# Substitutions in a minibinder against a Pseudomonas DUF2190 family protein

Target, a DUF2190 family protein from Pseudomonas: MKQTTGEVRAINRQSARVGVYVTEEDGHTVLELGPANDVDIGDVIEWDSGTAVGTQTYRNLTKGWADEVYVAKHGVAAANLEVQLLVGS

Starting minibinder: SDIPIMSPEEMLIYIIMLYIRLSQTYPEFLAERARRRAAGEGSEEERAAQEAADEAYEAELEENLELLAEMISERLQ

This is the structural model for those sequences.
Amino acid sequence: MKQTTGEVRAINRQSARVGVYVTEEDGHTVLELGPANDVDIGDVIEWDSGTAVGTQTYRNLTKGWADEVYVAKHGVAAANLEVQLLVGS
Amino acid sequence: SDIPIMSPEEMLIYIIMLYIRLSQTYPEFLAERARRRAAGEGSEEERAAQEAADEAYEAELEENLELLAEMISERLQ
């Protein structure tokens, strides 16, 4: 079992998309959250599904929730993150 | 929180500006890669790593341009 941890670095509340920075990859995982999934910049996110996309269980250790969220993409460089967050706006 | 709430008109302008910026970046990237390949500087390992990074960057750039074009098209309908 491989746990990945990241820090929320960007949020588009209109699309409900967030960018979670993963230091080991120097890249972002892009998630699409539901209305119950509170999030703020700096929140610590953890998951066990590695690089799988689609519906996966993610945990917000800062806010104390665990839920199925939609994983759009992994490994998004900072320069490309904004476009990925705009999807669905 | 980097992306502010925008009106539909502001968002369209913003997306168009991003599309233009990325479109201008692509030929610059290709020219830089061509120059590096011609110069042949660095070890074989460094050059191979750079080529892999360049291919990944190009793929990401092409995907983002396609996404932006789709977003523009949808908003103009």
């Amino acid at each position: 079992m491989k746990q990945t941890t990241g820090e929320v670095r960007a949020i588009n509340r209109q699309s409900a998309r967030v960018g979670v920075y993963v230091t080991e990859e120097d890249g972002h995982t892009v998630l699409e959250l539901g209305p119950a999934n509170d999030v703020d910049i700096g929140d610590v996110i953890e998951w066990d599904s590695g690089t799988a996309v689609g519906t996966q269980t993610y945990r917000n250790l800062t806010k104390g929730w665990a839920d199925e969220v939609y994983v759009a993409k992994h490994g998004v460089a900072a320069a490309n993150l904004e476009v990925q967050l705009l999807v669905g706006s | 929180s980097d992306i502010p709430i925008m009106s539909p008109e502001e968002m369209l302008i913003y997306i168009i500006m991003l599309y233009i910026r990325l479109s201008q970046t692509y030929p610059e990237f290709l020219a830089e890669r061509a120059r590096r390949r011609a110069a042949g500087e660095g070890s074989e390992e460094e050059r191979a790593a750079q080529e892999a990074a360049d291919e990944a960057y190009e793929a990401e750039l092409e995907e983002n341009l396609e996404l932006l074009a789709e977003m523009i098209s949808e908003r103009l309908q």

All structures and binding effects here are computed by a model, not measured.

## Variant 1: Leu22Tyr, Glu60Leu, Leu68Phe

How does binding fare with these substitutions in the starting binder, the first incumbent?

Result: Predicted binding is impaired. In binder helix 2, Leu60 still rests against target Asn80 but cannot make glutamate's hydrogen bonds to that residue and the Ala77 backbone. That loss may outweigh binder Tyr22's new contact with Asn80. Phe68, like the leucine before it, meets target Val83.

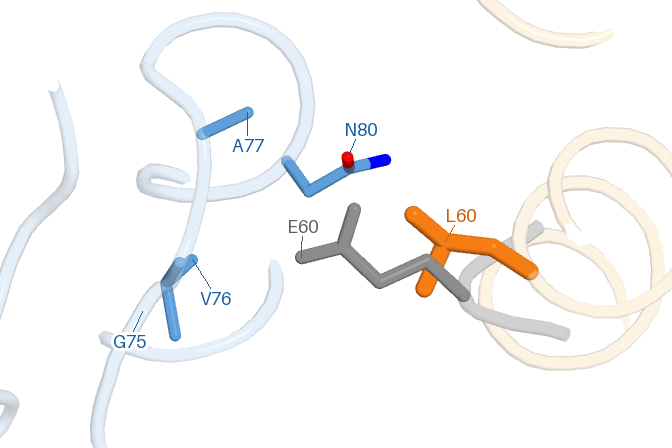
Glu60Leu beside target Ala77 and Asn80, with the old side chain gray, the new one orange and target residues blue. The close-ups each come from a single predicted structure, whose polar contacts are dashed; the text counts only contacts that most of the models share.

## Variant 2: Met11Leu, Asn64His, Leu68Ile

Could this trio cost the binder some grip?

Result: Yes, the predicted grip loosens sharply. In the incumbent, Met11 contacts target Leu86, Leu68 contacts target Val83, and Asn64 hydrogen-bonds to target Asn80 and Gln84. Histidine may fit that polar site poorly, but the variant cannot be placed reliably, so the cause is uncertain.

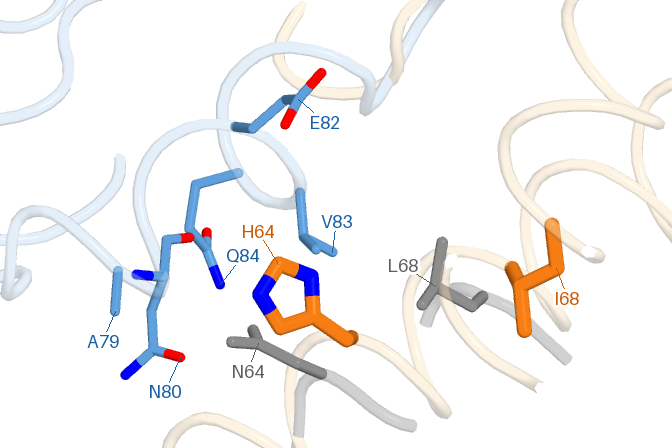
Asn64His and Leu68Ile laid onto the earlier pose, near target Asn80, Val83 and Gln84.

## Variant 3: Glu45Ala

Before Glu45Ala goes on the order sheet, does it hurt binding?

Result: No, it is predicted to be essentially neutral. Neither side chain at this helix 2 position steadily touches the target. The incumbent stays.

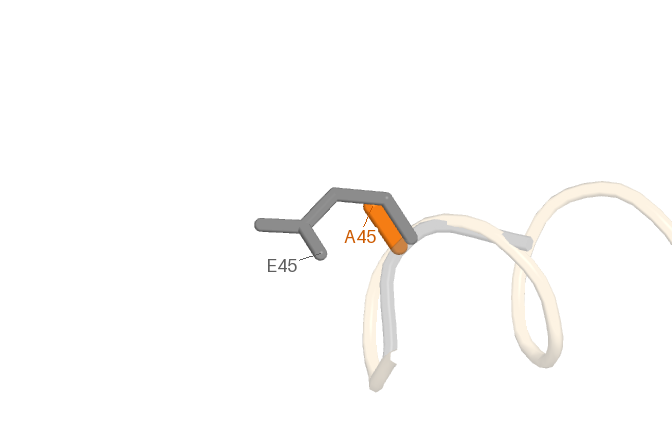
Glu45Ala, with the old binder laid onto the new pose and no target residue nearby.

## Variant 4: Arg47Gln

Relative to the incumbent, would Arg47Gln raise or lower binding?

Result: Neither; predicted binding is about the same. Both residues lack a lasting target contact from this part of helix 2, and the variant is set aside.

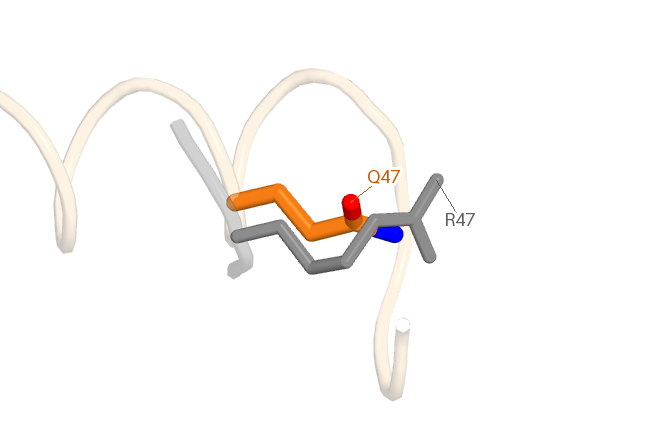
Arg47Gln, with no target residue close enough to draw.

## Variant 5: Asp2Glu, Arg35Ala, Leu61Ile

Do these substitutions reduce binding?

Result: No, predicted binding increases greatly, and all three enter the new incumbent. In the binder's N-terminal loop, Asp2 only grazes target Ile11. Glu2, one carbon longer, lies against target Ile11 and Ile41 and forms a salt bridge with Arg13, despite the target's negative Asp40 nearby. Hydrogen bonds also appear from the binder's Met6 backbone to target Gln14, and from binder Glu63 to target Gln84.

Position 35 stays off the interface and Ile61 merely brushes target Asn80, so Glu2's reach is the likeliest explanation, though it is not tested alone.

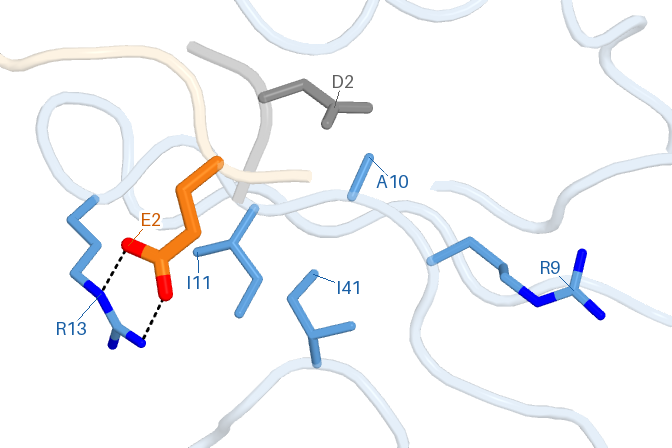
Asp2Glu among target Ile11, Arg13 and Ile41.

## Variant 6: Ser1Met, Glu2Val, Leu18Ile

Any binding benefit from this set?

Result: None; it is a predicted liability. Met1 keeps serine's backbone hydrogen bonds with target Arg9 and Ile11 and adds packing on Ala10 and Glu82, while binder Ile18 also meets Glu82. Val2 retains target Ile41 but gives up the Ile11 packing and Arg13 salt bridge. The binder's Met6 and Glu63 hydrogen bonds go too. These losses seem to outweigh the gains, which include a salt bridge from binder Arg21 to Glu82.

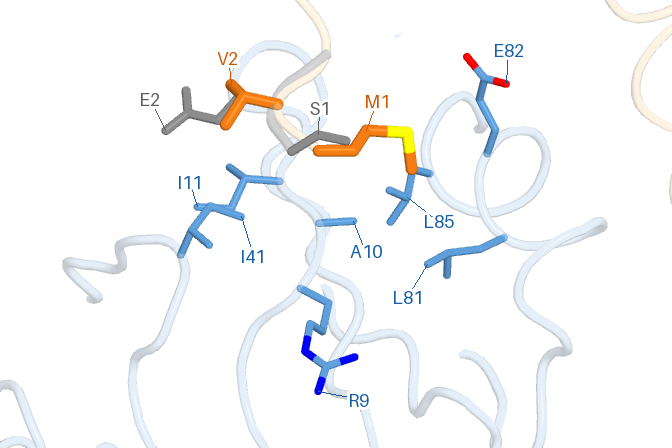
Ser1Met and Glu2Val near target Ala10, Ile11, Ile41 and Glu82.

## Variant 7: Glu60Pro, Met71Leu, Arg75Phe

What is the binding outcome of these helix 2 substitutions?

Result: Predicted binding is severely impaired. Pro60 contacts target Ala79 in place of glutamate's hydrogen bond to Asn80, and may distort the helix. Leu71 scarcely reaches target Leu86 and Val87, where methionine packs, and Phe75 loses arginine's hydrogen bond to the target's Ser89 backbone. Any of the three could contribute.

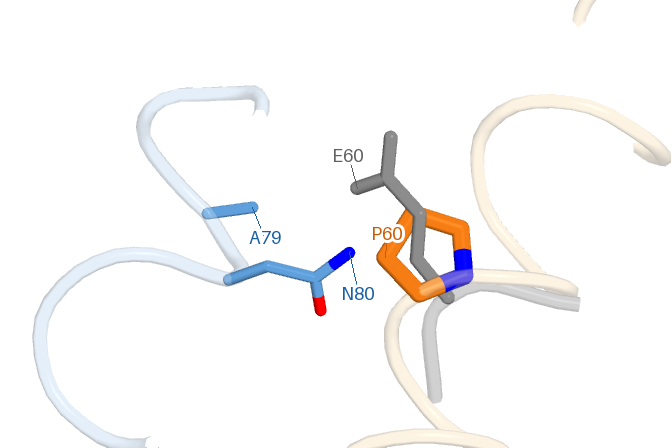
Glu60Pro near target Ala79 and Asn80, with the old binder laid onto the new pose.

## Variant 8: Tyr26Arg

Could Tyr26Arg loosen the binder's grip?

Result: Yes, the modelled grip loosens. Neither residue at this helix 1 position holds a target contact. Binder Glu63 loses its hydrogen bond to target Gln84, but the contacts offer no direct explanation.

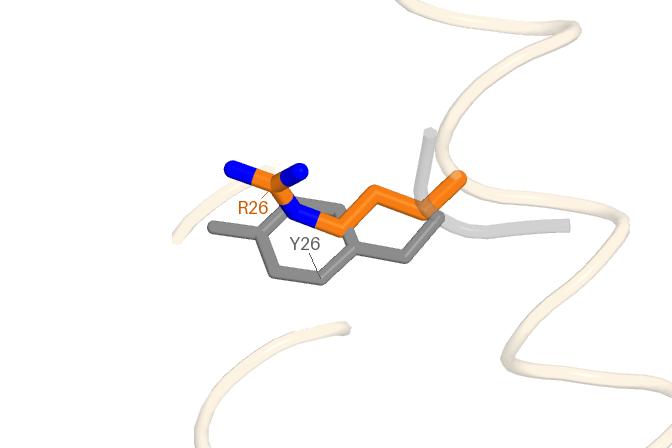
Tyr26Arg, with no target residue in range.

## Variant 9: Glu60Trp, Ile61His, Met71Tyr

Before this combination is ordered, does it hurt binding?

Result: Yes, predicted binding suffers badly. Trp60 spreads across target Lys73, Val76, Asn80 and Gln84 but loses the hydrogen bond to Asn80, and His61 gives up a faint touch there. Tyr71 keeps target Val87 but not Leu86, and binder Arg75 releases target Ser89. Aromatic bulk appears a poor replacement for these specific contacts.

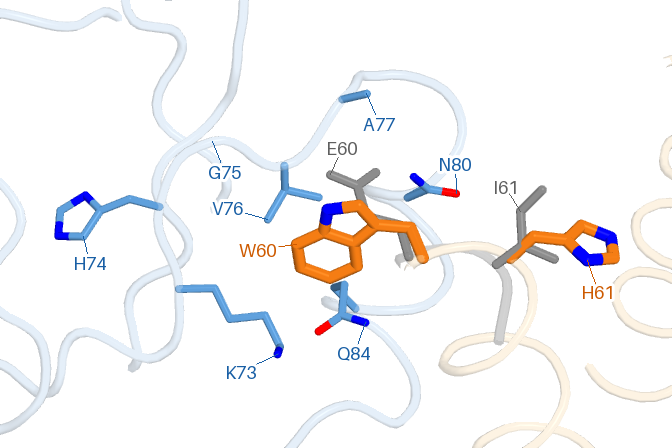
Glu60Trp and Ile61His beside target Lys73, Val76, Asn80 and Gln84.

## Variant 10: Glu2Gln

Against the incumbent, should Glu2Gln raise or lower binding?

Result: Neither; binding is expected to hold. Gln2 still contacts target Ile41 and replaces the Arg13 salt bridge with a hydrogen bond. It also removes a negative charge near target Asp40. This suggests that length and polarity matter more here than charge. The incumbent keeps Glu2.

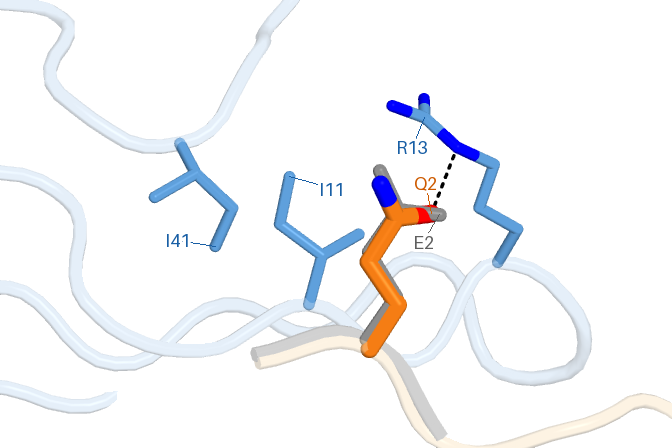
Glu2Gln with target Ile11, Arg13 and Ile41.

## Variant 11: Glu2Tyr, Tyr57Ser, Asn64Trp

Does this trio reduce binding?

Result: Yes, predicted binding falls steeply. The incumbent's Glu2 pairs with target Arg13, its Tyr57 skims target Ala79 and Asn80, and its Asn64 fits among target Asn80, Val83 and Gln84. Tryptophan may be too large for that last site, but the variant has no dependable bound structure to check.

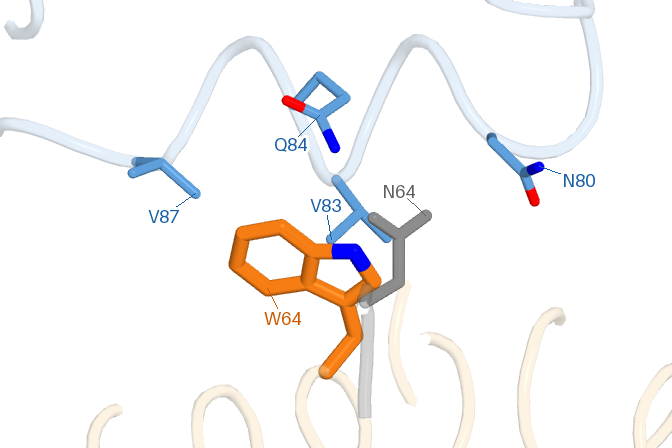
Asn64Trp near target Asn80, Val83, Gln84 and Val87.

## Variant 12: Met11Lys

Any gain in binding from Met11Lys?

Result: None; the model treats it as a liability. From helix 1, Met11 touches target Leu86 and Ser89, whereas Lys11 keeps only Ser89. A charged tip probably suits the nonpolar Leu86 poorly. Binder Met6, Tyr14 and Glu63 also lose contacts, although Arg21 gains a salt bridge with target Glu82.

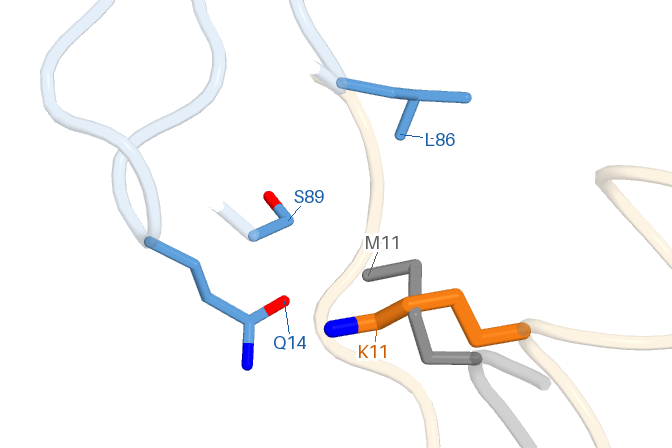
Met11Lys beside target Gln14, Leu86 and Ser89.

## Variant 13: Leu67Asn

How does binding respond to Leu67Asn?

Result: Predicted binding is essentially unchanged. Leu67 in helix 2 sits against target Val83 and Val87, while the polar Asn67 only brushes them and Gln84. This packing seems dispensable, though the incumbent retains leucine.

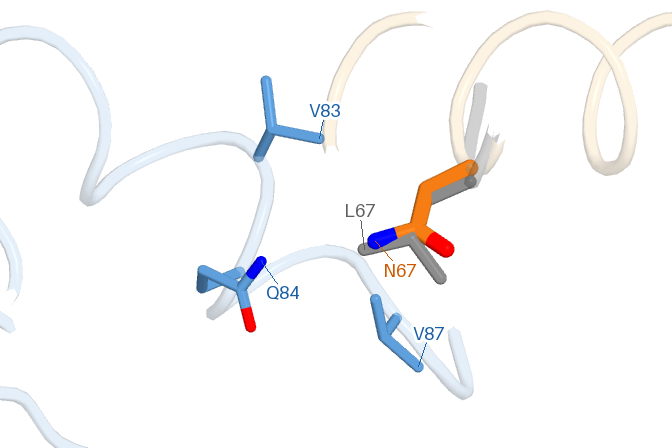
Leu67Asn facing target Val83, Gln84 and Val87.

## Variant 14: Arg47Gln

Could Arg47Gln cost the present incumbent some grip?

Result: No, the predicted grip tightens, and this variant becomes the incumbent. Position 47 still has no steady target contact, so the contacts do not explain why a substitution that is neutral in the starting binder helps here.

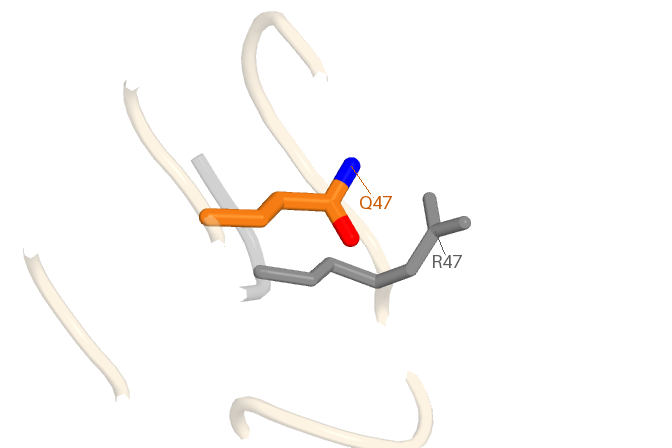
Arg47Gln, with no target residue near enough to show.

## Variant 15: Pro27Arg

Before Pro27Arg joins an order, does it hurt binding?

Result: No, it is predicted to help, and it is carried into the new incumbent. Neither residue engages the target directly, but replacing proline may let helix 1 settle differently. Binder Leu18 now contacts target Glu82, Arg21 forms a salt bridge with it, and Leu22 meets target Ala79. In exchange, the binder loses Tyr14's packing on Glu82 and the Met6 and Glu63 hydrogen bonds.

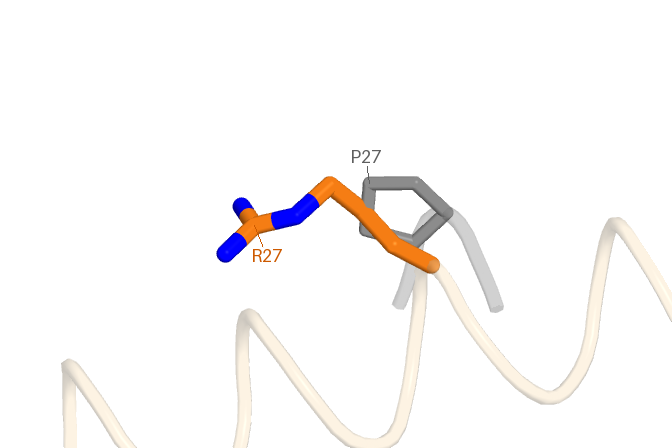
Pro27Arg, with the old binder laid onto the new pose and no target residue close by.

## Variant 16: Glu2Pro, Glu60Gln, Leu67Met

Compared with the incumbent, would these substitutions raise or lower binding?

Result: Lower it greatly, the model predicts. Pro2 touches target Ile41 but loses the Arg13 salt bridge, and binder Ser1 loses its backbone hydrogen bond to target Ile11. Gln60 preserves hydrogen bonds to target Ala77 and Asn80, and Met67 still covers target Val83. The disturbed N-terminal loop is therefore the main suspect, though Glu2Pro is not isolated.

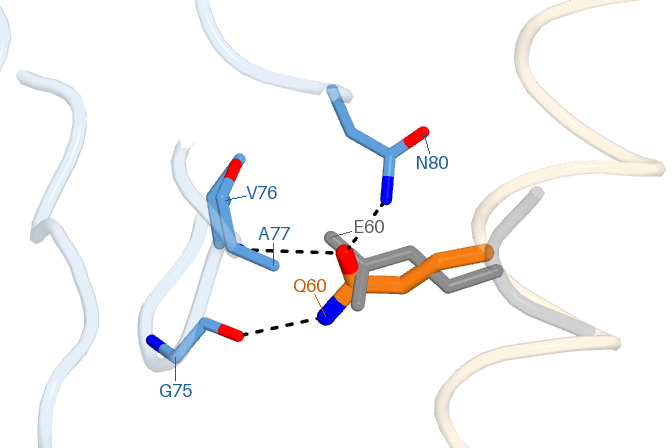
Glu60Gln beside target Gly75, Val76, Ala77 and Asn80.

## What does this target want from a binder?

The best design carries Asp2Glu, Pro27Arg, Arg35Ala, Arg47Gln and Leu61Ile, and is predicted to bind far better than the start.

Final sequence: SEIPIMSPEEMLIYIIMLYIRLSQTYREFLAERAARRAAGEGSEEEQAAQEAADEAYEAEIEENLELLAEMISERLQ

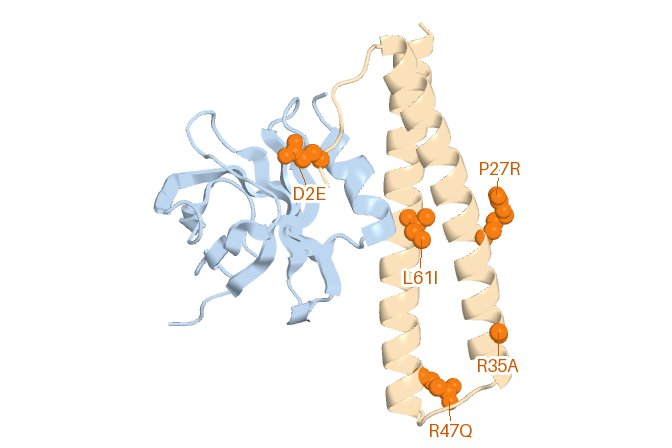
The final complex, with the target pale blue, the binder pale orange and side chains that differ from the start as orange spheres.

The predictions favor an N-terminal loop whose backbone pairs with the target strand at Arg9 and Ile11, with glutamate or glutamine at binder position 2 reaching target Arg13.

They also favor nonpolar side chains, including binder Ile3, Met11, Leu68 and Met71, over the target's Val83, Leu85, Leu86 and Val87. Polar contacts surround this patch: binder Glu60 with target Ala77 and Asn80, binder Asn64 with target Gln84, binder Tyr14 and Arg21 with target Glu82, and binder Arg75 with target Ser89. Binder position 67 tolerates asparagine, while Tyr26, Arg27 and Gln47 are preferred without steady target contacts.

The predictions argue against lysine at binder position 11 and arginine at 26. Less certainly, because these come only in combinations, they disfavor valine, tyrosine or proline at 2, leucine, proline or tryptophan at 60, bulky rings at 64, and leucine or tyrosine at 71.